The target is a haem-binding uptake Tiki superfamily ChaN domain-containing protein from Betaproteobacteria.

Target sequence: MRKLTRFTSAAAALALASLLSACATQAEKPVSGSKILLLGEVHDNPDGHAQRYADLQKLVVAGWRPAIAMEQFDRENQAELTQAQATCNDADCIISKVGNKRWEWPHYRPVIQLAIDYKLPLLAANLSRADAARVMREGYAAVLDKNIIASYELDQPLPTVVVDGQRAAMESGHCGKMPDNIVPSMVRAQVARDVVMAKIVTENADRGVVLLAGNGHVRRDLGVPVWLPASQQASLQIHGYVETDDSKSGGASIASTASIYDVSHVVKTHTRPDPCLSIQAPKNTN

Starting minibinder: MVNLDDLSEDEAEALALRLLRDWQRAAREFREHRERIERRRDRDRDDEDDEELRRAQKEENKYQFEFYKVFFLSFQKNPAKRAEFLKKL

Backbone model:
């Protein structure tokens, strides 16, 4: 008869305690009460939306009660969004009252429901498409008041690193060089959106705030973080949700994102047509 | 002026395609004016030729700007819709 001597619970308890300690030290846990969390997205990626929702849900279930700022709602509709949240019992009710035709709302239904269930204020973080068009044509003063322009120094030339970086990001997303005469207007519109989002984040930082926006808005080097005051940088945590593929250049590698996000989440690349296969703008007349 | 907030993605696509066609037409008209003026002898060229060329350039620049404005501000939220639009060019 072979007697199998099994090692006891003491070794399993030590291993379990070690794993729990490692998980606690690796966890992206905002400090309760005043944490700023920026969570990126690829707008049409189902896996990215699911991972981001799970990450946020975990923090809220653990007791964090931030305001939820969303790119999907335009700032002029904040009063309607607040009213809808006070009267609606589900996310579809809010979406029917305040949603617009431009977003794939099923992706956002879970986070909106989370905000209803835990009474987390929903914040309209975006500059509208119409106001962004006015900024492109007429400049910041068409839609931003002078106090915002002064506070964010938008009456000064933009930093060269921001202008060049935004151009490069636009050219990457649009399959090549953008016209030199158009780029300044497009950069101005993107900066105006980042500033509007930064203002919402700054005003809600004391209670804790999460911004849900595209990866391009949350990146440290070009997005909302550029426009946050120095006093808030220590409480800022940035998560990118990035498509990567070893055989393709469609998403960013994890190594290339380490300088622009505090945490980079790999999401399954969403299958879509390659937009760059047959693009040709009309020839310039120079 | 069309309020872009009132447009669905399909309506923004239709507008962008119309602006692209207008830009293409204006670019072609500018090249045709320039070529016509370049073929003329210097003694036959006048101030109206230069003003027509300036107007044609301004028309092209207007439609180029309007196209990129609608294209940039639409489709940002849906890369697959943007990709489908670009295939129609």
């Amino acid at each position: 008869m072979r007697k199998l001597t099994r090692f006891t619970s003491a070794a399993a308890a030590l291993a379990l305690a070690s794993l729990l300690s490692a998980c606690a030290t690796q966890a992206e846990k905002p400090v309760s009460g005043s944490k700023i969390l920026l969570l990126g997205e690829v707008h049409d990626n189902p896996d990215g939306h699911a991972q981001r929702y799970a990450d946020l849900q975990k923090l809220v279930v653990a007791g964090w009660r931030p305001a939820i700022a969303m790119e999907q709602f335009d700032r002029e509709n904040q009063a309607e969004l607040t009213q809808a949240q006070a009267t609606c019992n589900d996310a579809d009710c809010i979406i029917s009252k305040v949603g617009n035709k431009r977003w794939e709302w099923p992706h956002y239904r879970p986070v909106i429901q989370l905000a209803i269930d835990y009474k987390l204020p929903l914040l309209a973080a975006n500059l509208s498409r119409a106001d962004a068009a006015r900024v492109m044509r007429e400049g910041y003063a068409a839609v931003l008041d002078k106090n915002i322009i002064a506070s964010y120094e938008l009456d000064q030339p933009l930093p060269t690193v921001v202008v060049d970086g935004q151009r490069a990001a636009m050219e990457s997303g649009h399959c090549g060089k953008m016209p030199d005469n158009i780029v300044p207007s497009m950069v101005r519109a993107q900066v105006a959106r980042d500033v509007v989002m930064a203002k919402i984040v700054t005003e809600n930082a004391d209670r804790g705030v999460v911004l849900l926006a595209g990866n391009g808005h949350v990146r440290r080097d070009l997005g909302v973080p550029v426009w946050l005051p120095a006093s808030q940088q220590a409480s800022l945590q940035i998560h990118g949700y990035v498509e990567t593929d070893d055989s393709k250049s469609g998403g960013a590698s994890i190594a290339s994102t380490a300088s622009i996000y505090d945490v980079s989440h790999v999401v399954k690349t969403h299958t879509r047509p390659d937009p760059c296969l047959s693009i040709q703008a009309p020839k310039n007349t120079n | 002026m069309v309020n872009l907030d009132d447009l669905s993605e399909d309506e923004a696509e239709a507008l962008a395609l119309r602006l692209l066609r207008d830009w293409q037409r204006a670019a072609r008209e500018f090249r045709e004016h320039r070529e016509r003026i370049e073929r003329r002898r210097d003694r036959d060229r006048d101030d109206e030729d230069d003003e027509e060329l300036r107007r044609a350039q301004k028309e092209e620049n207007k439609y180029q700007f309007e196209f990129y404005k609608v294209f940039f501000l639409s489709f940002q939220k849906n890369p697959a819709k943007r990709a489908e639009f670009l295939k129609k060019l």

Every structure and every effect on binding described here comes from computation, not from an experiment.

The first candidate makes one substitution in the binder's second helix, F65Y, and the predicted outcome for binding is a decline. F65 rests against the target's M136, R137, I182 and S185, whereas the variant cannot be placed reliably on the target. Tyrosine adds only a hydroxyl, so a reasonable guess is that this partly greasy site lacks either the room or a hydrogen-bond partner for it. The starting design remains the incumbent.

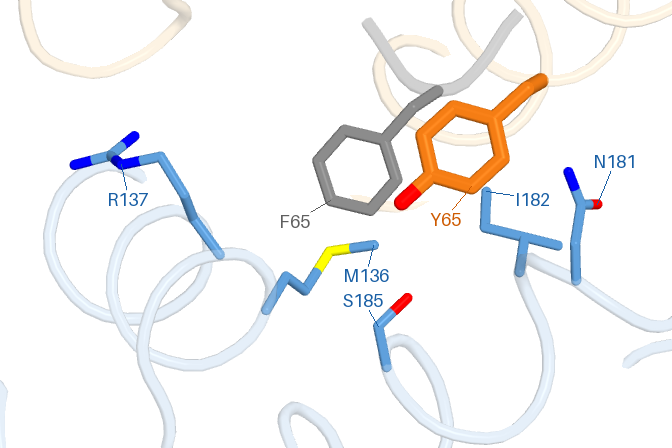
F65Y beside target residues M136, R137, N181, I182 and S185, with the old side chain gray, the new one orange and the target's residues blue. Here and below, any dashes link polar atoms that lie close in one sampled model; the text goes by what most predictions agree on, which may be fewer bonds.

By the model's reckoning, the L4V variant is a far weaker binder than the incumbent. L4, in the binder's N-terminal loop, leans on target R129 and hydrogen-bonds to it through the backbone. Valine is shorter and branches closer to the main chain, which might compromise both interactions, though there is no trustworthy bound structure to check. Leucine stays.

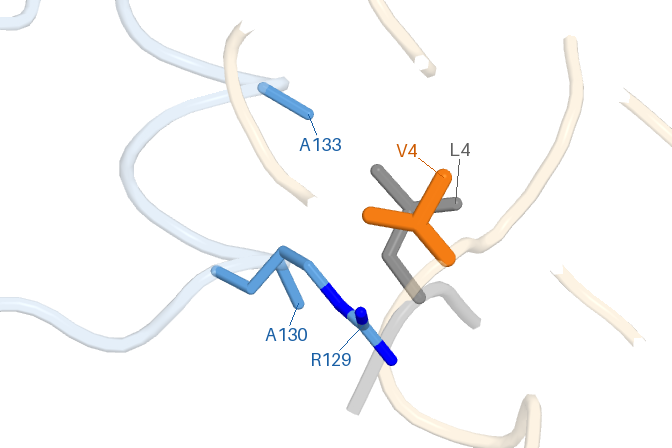
L4V with target residues R129, A130 and A133.

Following the paired substitutions D5N and E9A, predicted binding is sharply reduced. Binder D5, in the same loop, forms a salt bridge with target R102, hydrogen-bonds to S128 and the backbone of R129 and A130, and lies against A130. Binder E9, in the first helix, only grazes target K101 and R102.

Removing the charge at position 5 could ease repulsion from the target's nearby D74 and E76, yet the variant finds no convincing bound arrangement. Disruption of the aspartate's network seems the likelier cause, but the two substitutions are not tested separately. Neither is kept.

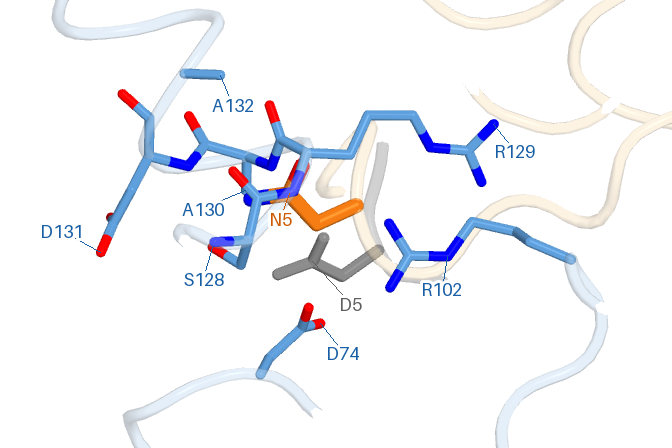
D5N, overlaid on the earlier design's pose, with target residues including D74, R102, S128, R129 and A130.

The next change to the binder is D6N, and the computed outcome is essentially no change. Aspartate and asparagine alike merely brush target K101 from this loop position, so the charge probably matters little. Elsewhere, binder A27 meets target P282 and binder L86 meets target L277, without evident benefit. The incumbent stands.

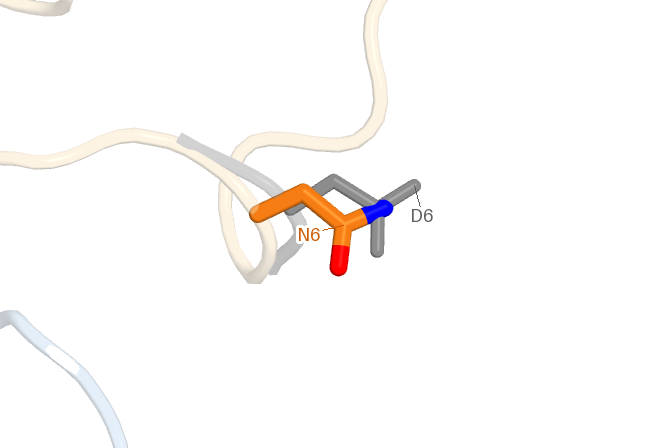
D6N, with no target residue close enough to be drawn.

The model rates the L7Y variant about as good a binder as the incumbent. This loop residue hydrogen-bonds to target R129 through its backbone, which tyrosine does too, and that may explain the tolerance. Salt bridges appear from binder E11 to target K101 and from binder E66 to target R137, but bring no net gain. L7 is retained.

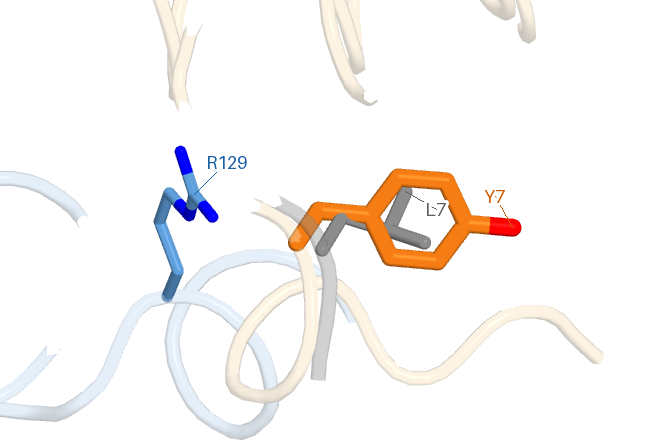
L7Y next to target R129.

With N61R, in the second helix, predicted binding is enhanced. The asparagine has no consistent partner, while the longer arginine reaches T285 and N286 at the target's C-terminus and hydrogen-bonds to them. Other contacts shift as well: binder A27 settles against target P282, the backbones of binder L73 and L86 bond to target R129 and S278 respectively, and binder R82 loses its bond to the backbone of target G173. The gain could come from the added reach or from this wider adjustment. The N61R design becomes the incumbent.

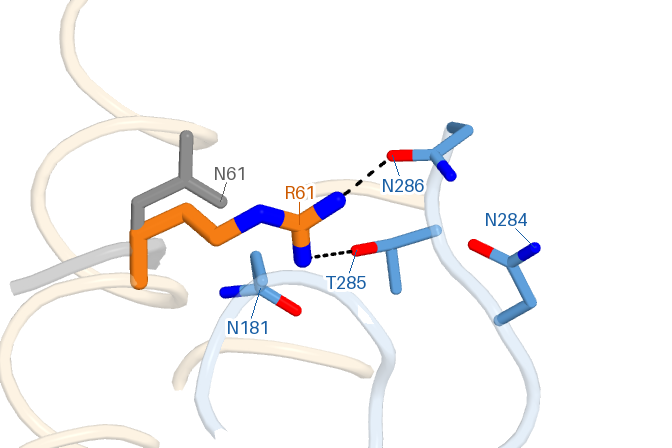
N61R with target residues N181, N284, T285 and N286.

Another substitution is made in the second helix, F72R, and the predicted result is a steep decline in binding. F72 nestles among the target's M170, H174 and M186, where flexible methionines and a histidine ring make good company for an aromatic side chain. Arginine would bring a charge into these largely nonpolar surroundings, presumably at a high cost in lost hydration. No dependable complex emerges, and the candidate is dropped.

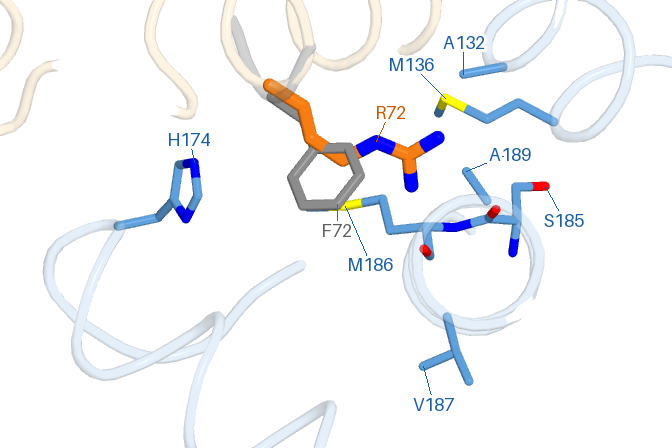
F72R, overlaid on the earlier design's pose, with target residues including M136, H174, M186 and A189.

As modelled, a variant carrying D6Y and A80Y binds about as well as the incumbent. Position 6 again only skims target K101. In the third helix, A80 has a backbone hydrogen bond to target D44, whereas Y80 lies against target R272 and P273. Meanwhile binder D5 loses its bond to target S128, and binder P79 and L86 come away from target R272 and P275 respectively. The gains and losses may simply cancel, and neither substitution is carried forward.

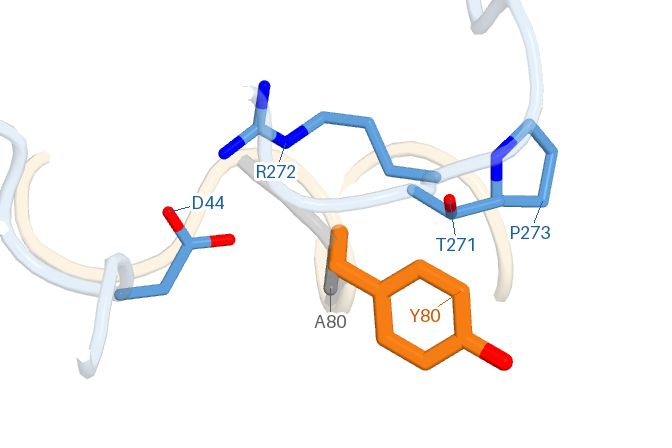
A80Y with target residues D44, T271, R272 and P273.

After Q64V and Q76L together, computed binding is greatly reduced. Q64, in the second helix, sits against target P179 and I182 and hydrogen-bonds to N181. Q76, in the following loop, has only glancing contact with target H43, Q190 and R193. Valine cannot supply the side-chain hydrogen bond, and leucine puts a hydrocarbon near polar groups. Either could be responsible, and the variant gives no reliable pose to help decide. Both glutamines stay.

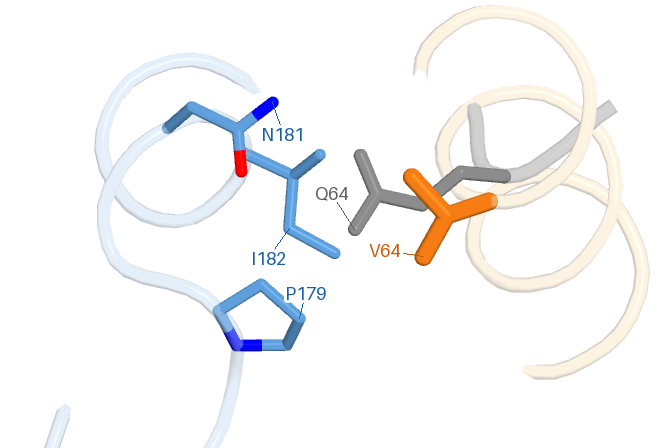
Q64V with target residues P179, N181 and I182.

The binder's position 4 is changed again, this time by L4I, and the expected outcome for binding is a decline. Isoleucine keeps leucine's contact with target R129 and makes a backbone hydrogen bond to it that the incumbent lacks. Binder D5 also comes against R129, and binder R82 regains its bond to target G173. These contacts do not explain the loss. Since valine and isoleucine both branch at the beta carbon, that shape may suit the loop poorly. The incumbent keeps L4.

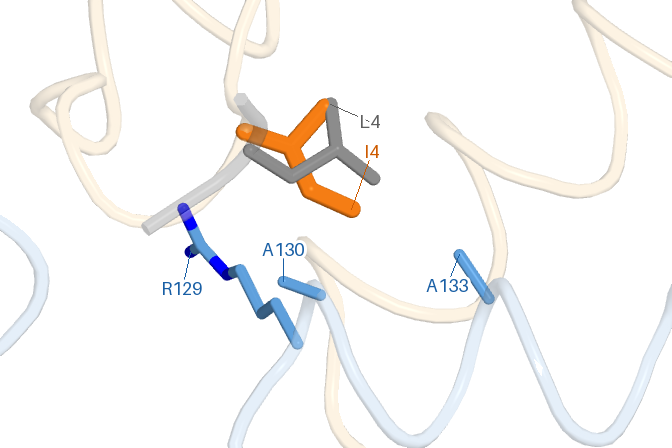
L4I with target residues R129, A130 and A133.

By the model's estimate, the F72A variant is a much weaker binder than the incumbent. Alanine still touches target M186 but no longer reaches M170 or H174. No charge is introduced here, so the likely problem is unfilled space. Taken with F72R, this suggests that the site needs both bulk and nonpolar character. F72 is kept.

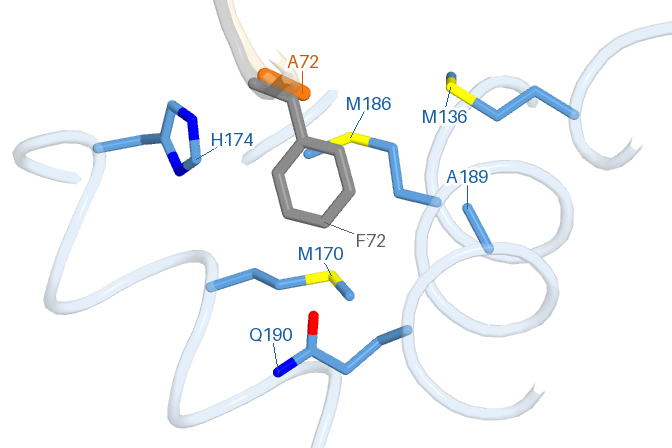
F72A with target residues M136, M170, H174, M186, A189 and Q190.

Following K77N, in the loop between the second and third helices, predicted binding is greatly enhanced. The lysine lies against target H43 and W103, but its positive charge is close to that of target R193. Neutral asparagine stays on W103, adds contact with R102 and hydrogen-bonds to the R102 backbone.

Nearby, binder Y68 meets target M186, and target Q190 gains packing from binder F72 and a hydrogen bond from binder Q76, although binder R61 lets go of target T285. Trading repulsion for a hydrogen bond plausibly lets this whole stretch sit better. This candidate is the new incumbent.

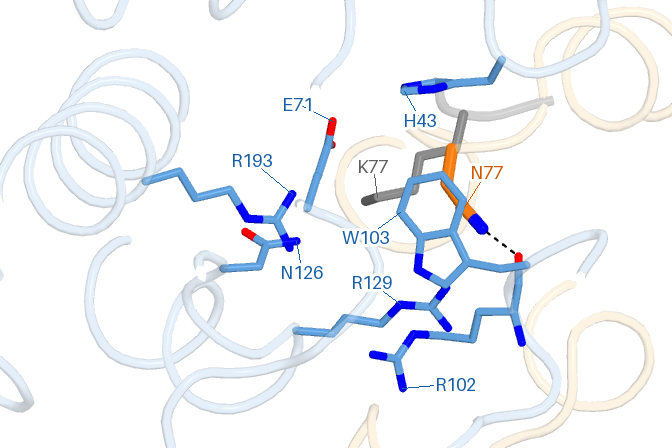
K77N with target residues including H43, R102, W103, R129 and R193.

Two changes are then made together, K69V and N77H, and the predicted outcome for binding is an improvement. In the second helix, K69 contacts target A133 and M136 while holding its charge near R137. Valine preserves that packing without the repulsion. At position 77, histidine keeps asparagine's interactions with target R102 and W103 and adds a hydrogen bond to R129.

Elsewhere, binder E9 gains a salt bridge to target R102, and binder F65 and L86 pick up target S185 and H174 respectively. Binder W23 and Q24 leave target P282, and binder R61 loses target N286. Both substitutions make chemical sense, but the credit cannot be divided between them. Both pass into the incumbent.

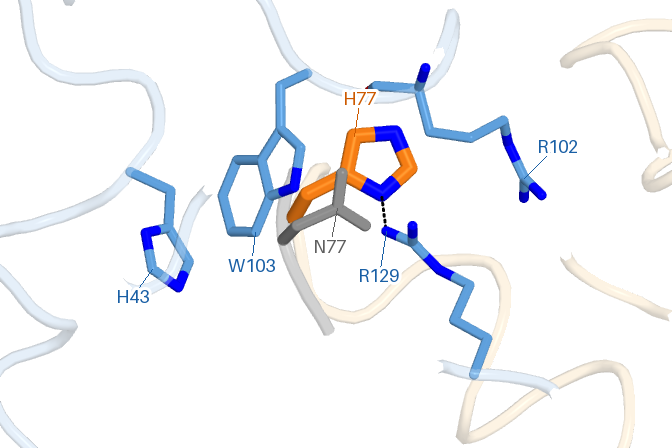
N77H with target residues H43, R102, W103 and R129.

The model judges the Q76E variant roughly as good a binder as the incumbent. Binder Q76 hydrogen-bonds to target Q190 and R193, and glutamate instead forms salt bridges with R129 and R193. The backbone of binder L4 gains a bond to target R102, and binder W23 and Q24 return to target P282. Against that, binder E9 loses its salt bridge, Y68 its bond to the backbone of target K177, and L86 its contact with target H174. Those losses, along with the cost of stripping water from a carboxylate, may offset the new charge pairing. Q76 stays.

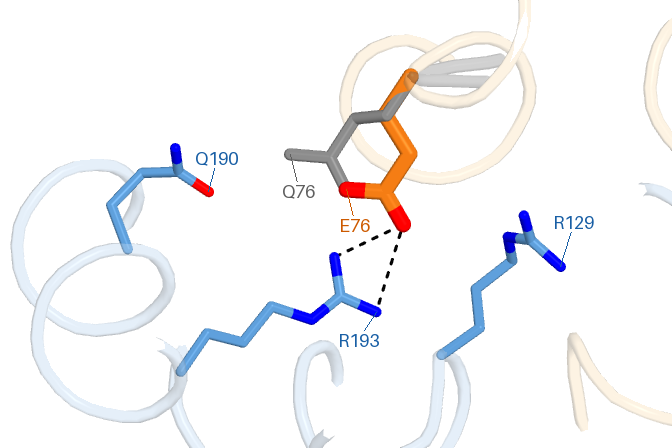
Q76E with target residues R129, Q190 and R193.

The best design overall differs from the start by N61R, K69V and K77H, the last reached by way of asparagine. It is predicted to bind far better than the starting design, and its interface is modelled with confidence.

Final sequence: MVNLDDLSEDEAEALALRLLRDWQRAAREFREHRERIERRRDRDRDDEDDEELRRAQKEERKYQFEFYVVFFLSFQHNPAKRAEFLKKL

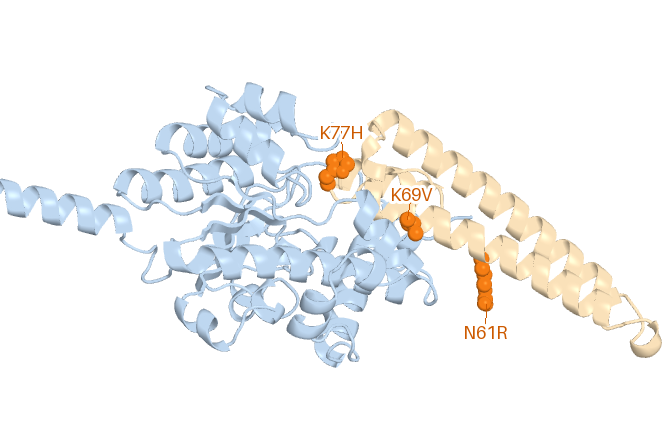
The whole final complex, with the target pale blue, the binder pale orange and the side chains that differ from the start as orange spheres.

For this target, the predictions favor a nonpolar face on the binder's second helix. F65, Y68, V69, F72 and L73 cover a surface that includes target A133, M136, H174, M178, I182 and M186. Phenylalanine is preferred at 72, where arginine and alanine both do far worse, and at 65, where even an added hydroxyl is unwelcome. Glutamines at 64 and 76 provide hydrogen bonds beside this face, and making both hydrophobic at once is heavily penalized.

In the N-terminal loop, the predictions favor leucine at 4 over beta-branched residues, and they support keeping D5 against target S128 to A130, although its replacement is only tested alongside E9A. Binder positions 6, 7 and 80 tolerate the substitutions tried without gaining from them. Arginine at 61 helps when introduced, but its bonds to the target's tail do not last, so they are a doubtful anchor.

The main thing the predictions suggest avoiding, besides disturbing these contacts, is positive charge near the target's arginines. The clearest case is binder position 77, near target R193, which favors an uncharged polar side chain able to bond to the backbone of target R102. Valine at 69, in place of a lysine near target R137, fits the same reasoning, though it is never tested alone. Going further and adding a negative charge at binder position 76 brings no predicted benefit.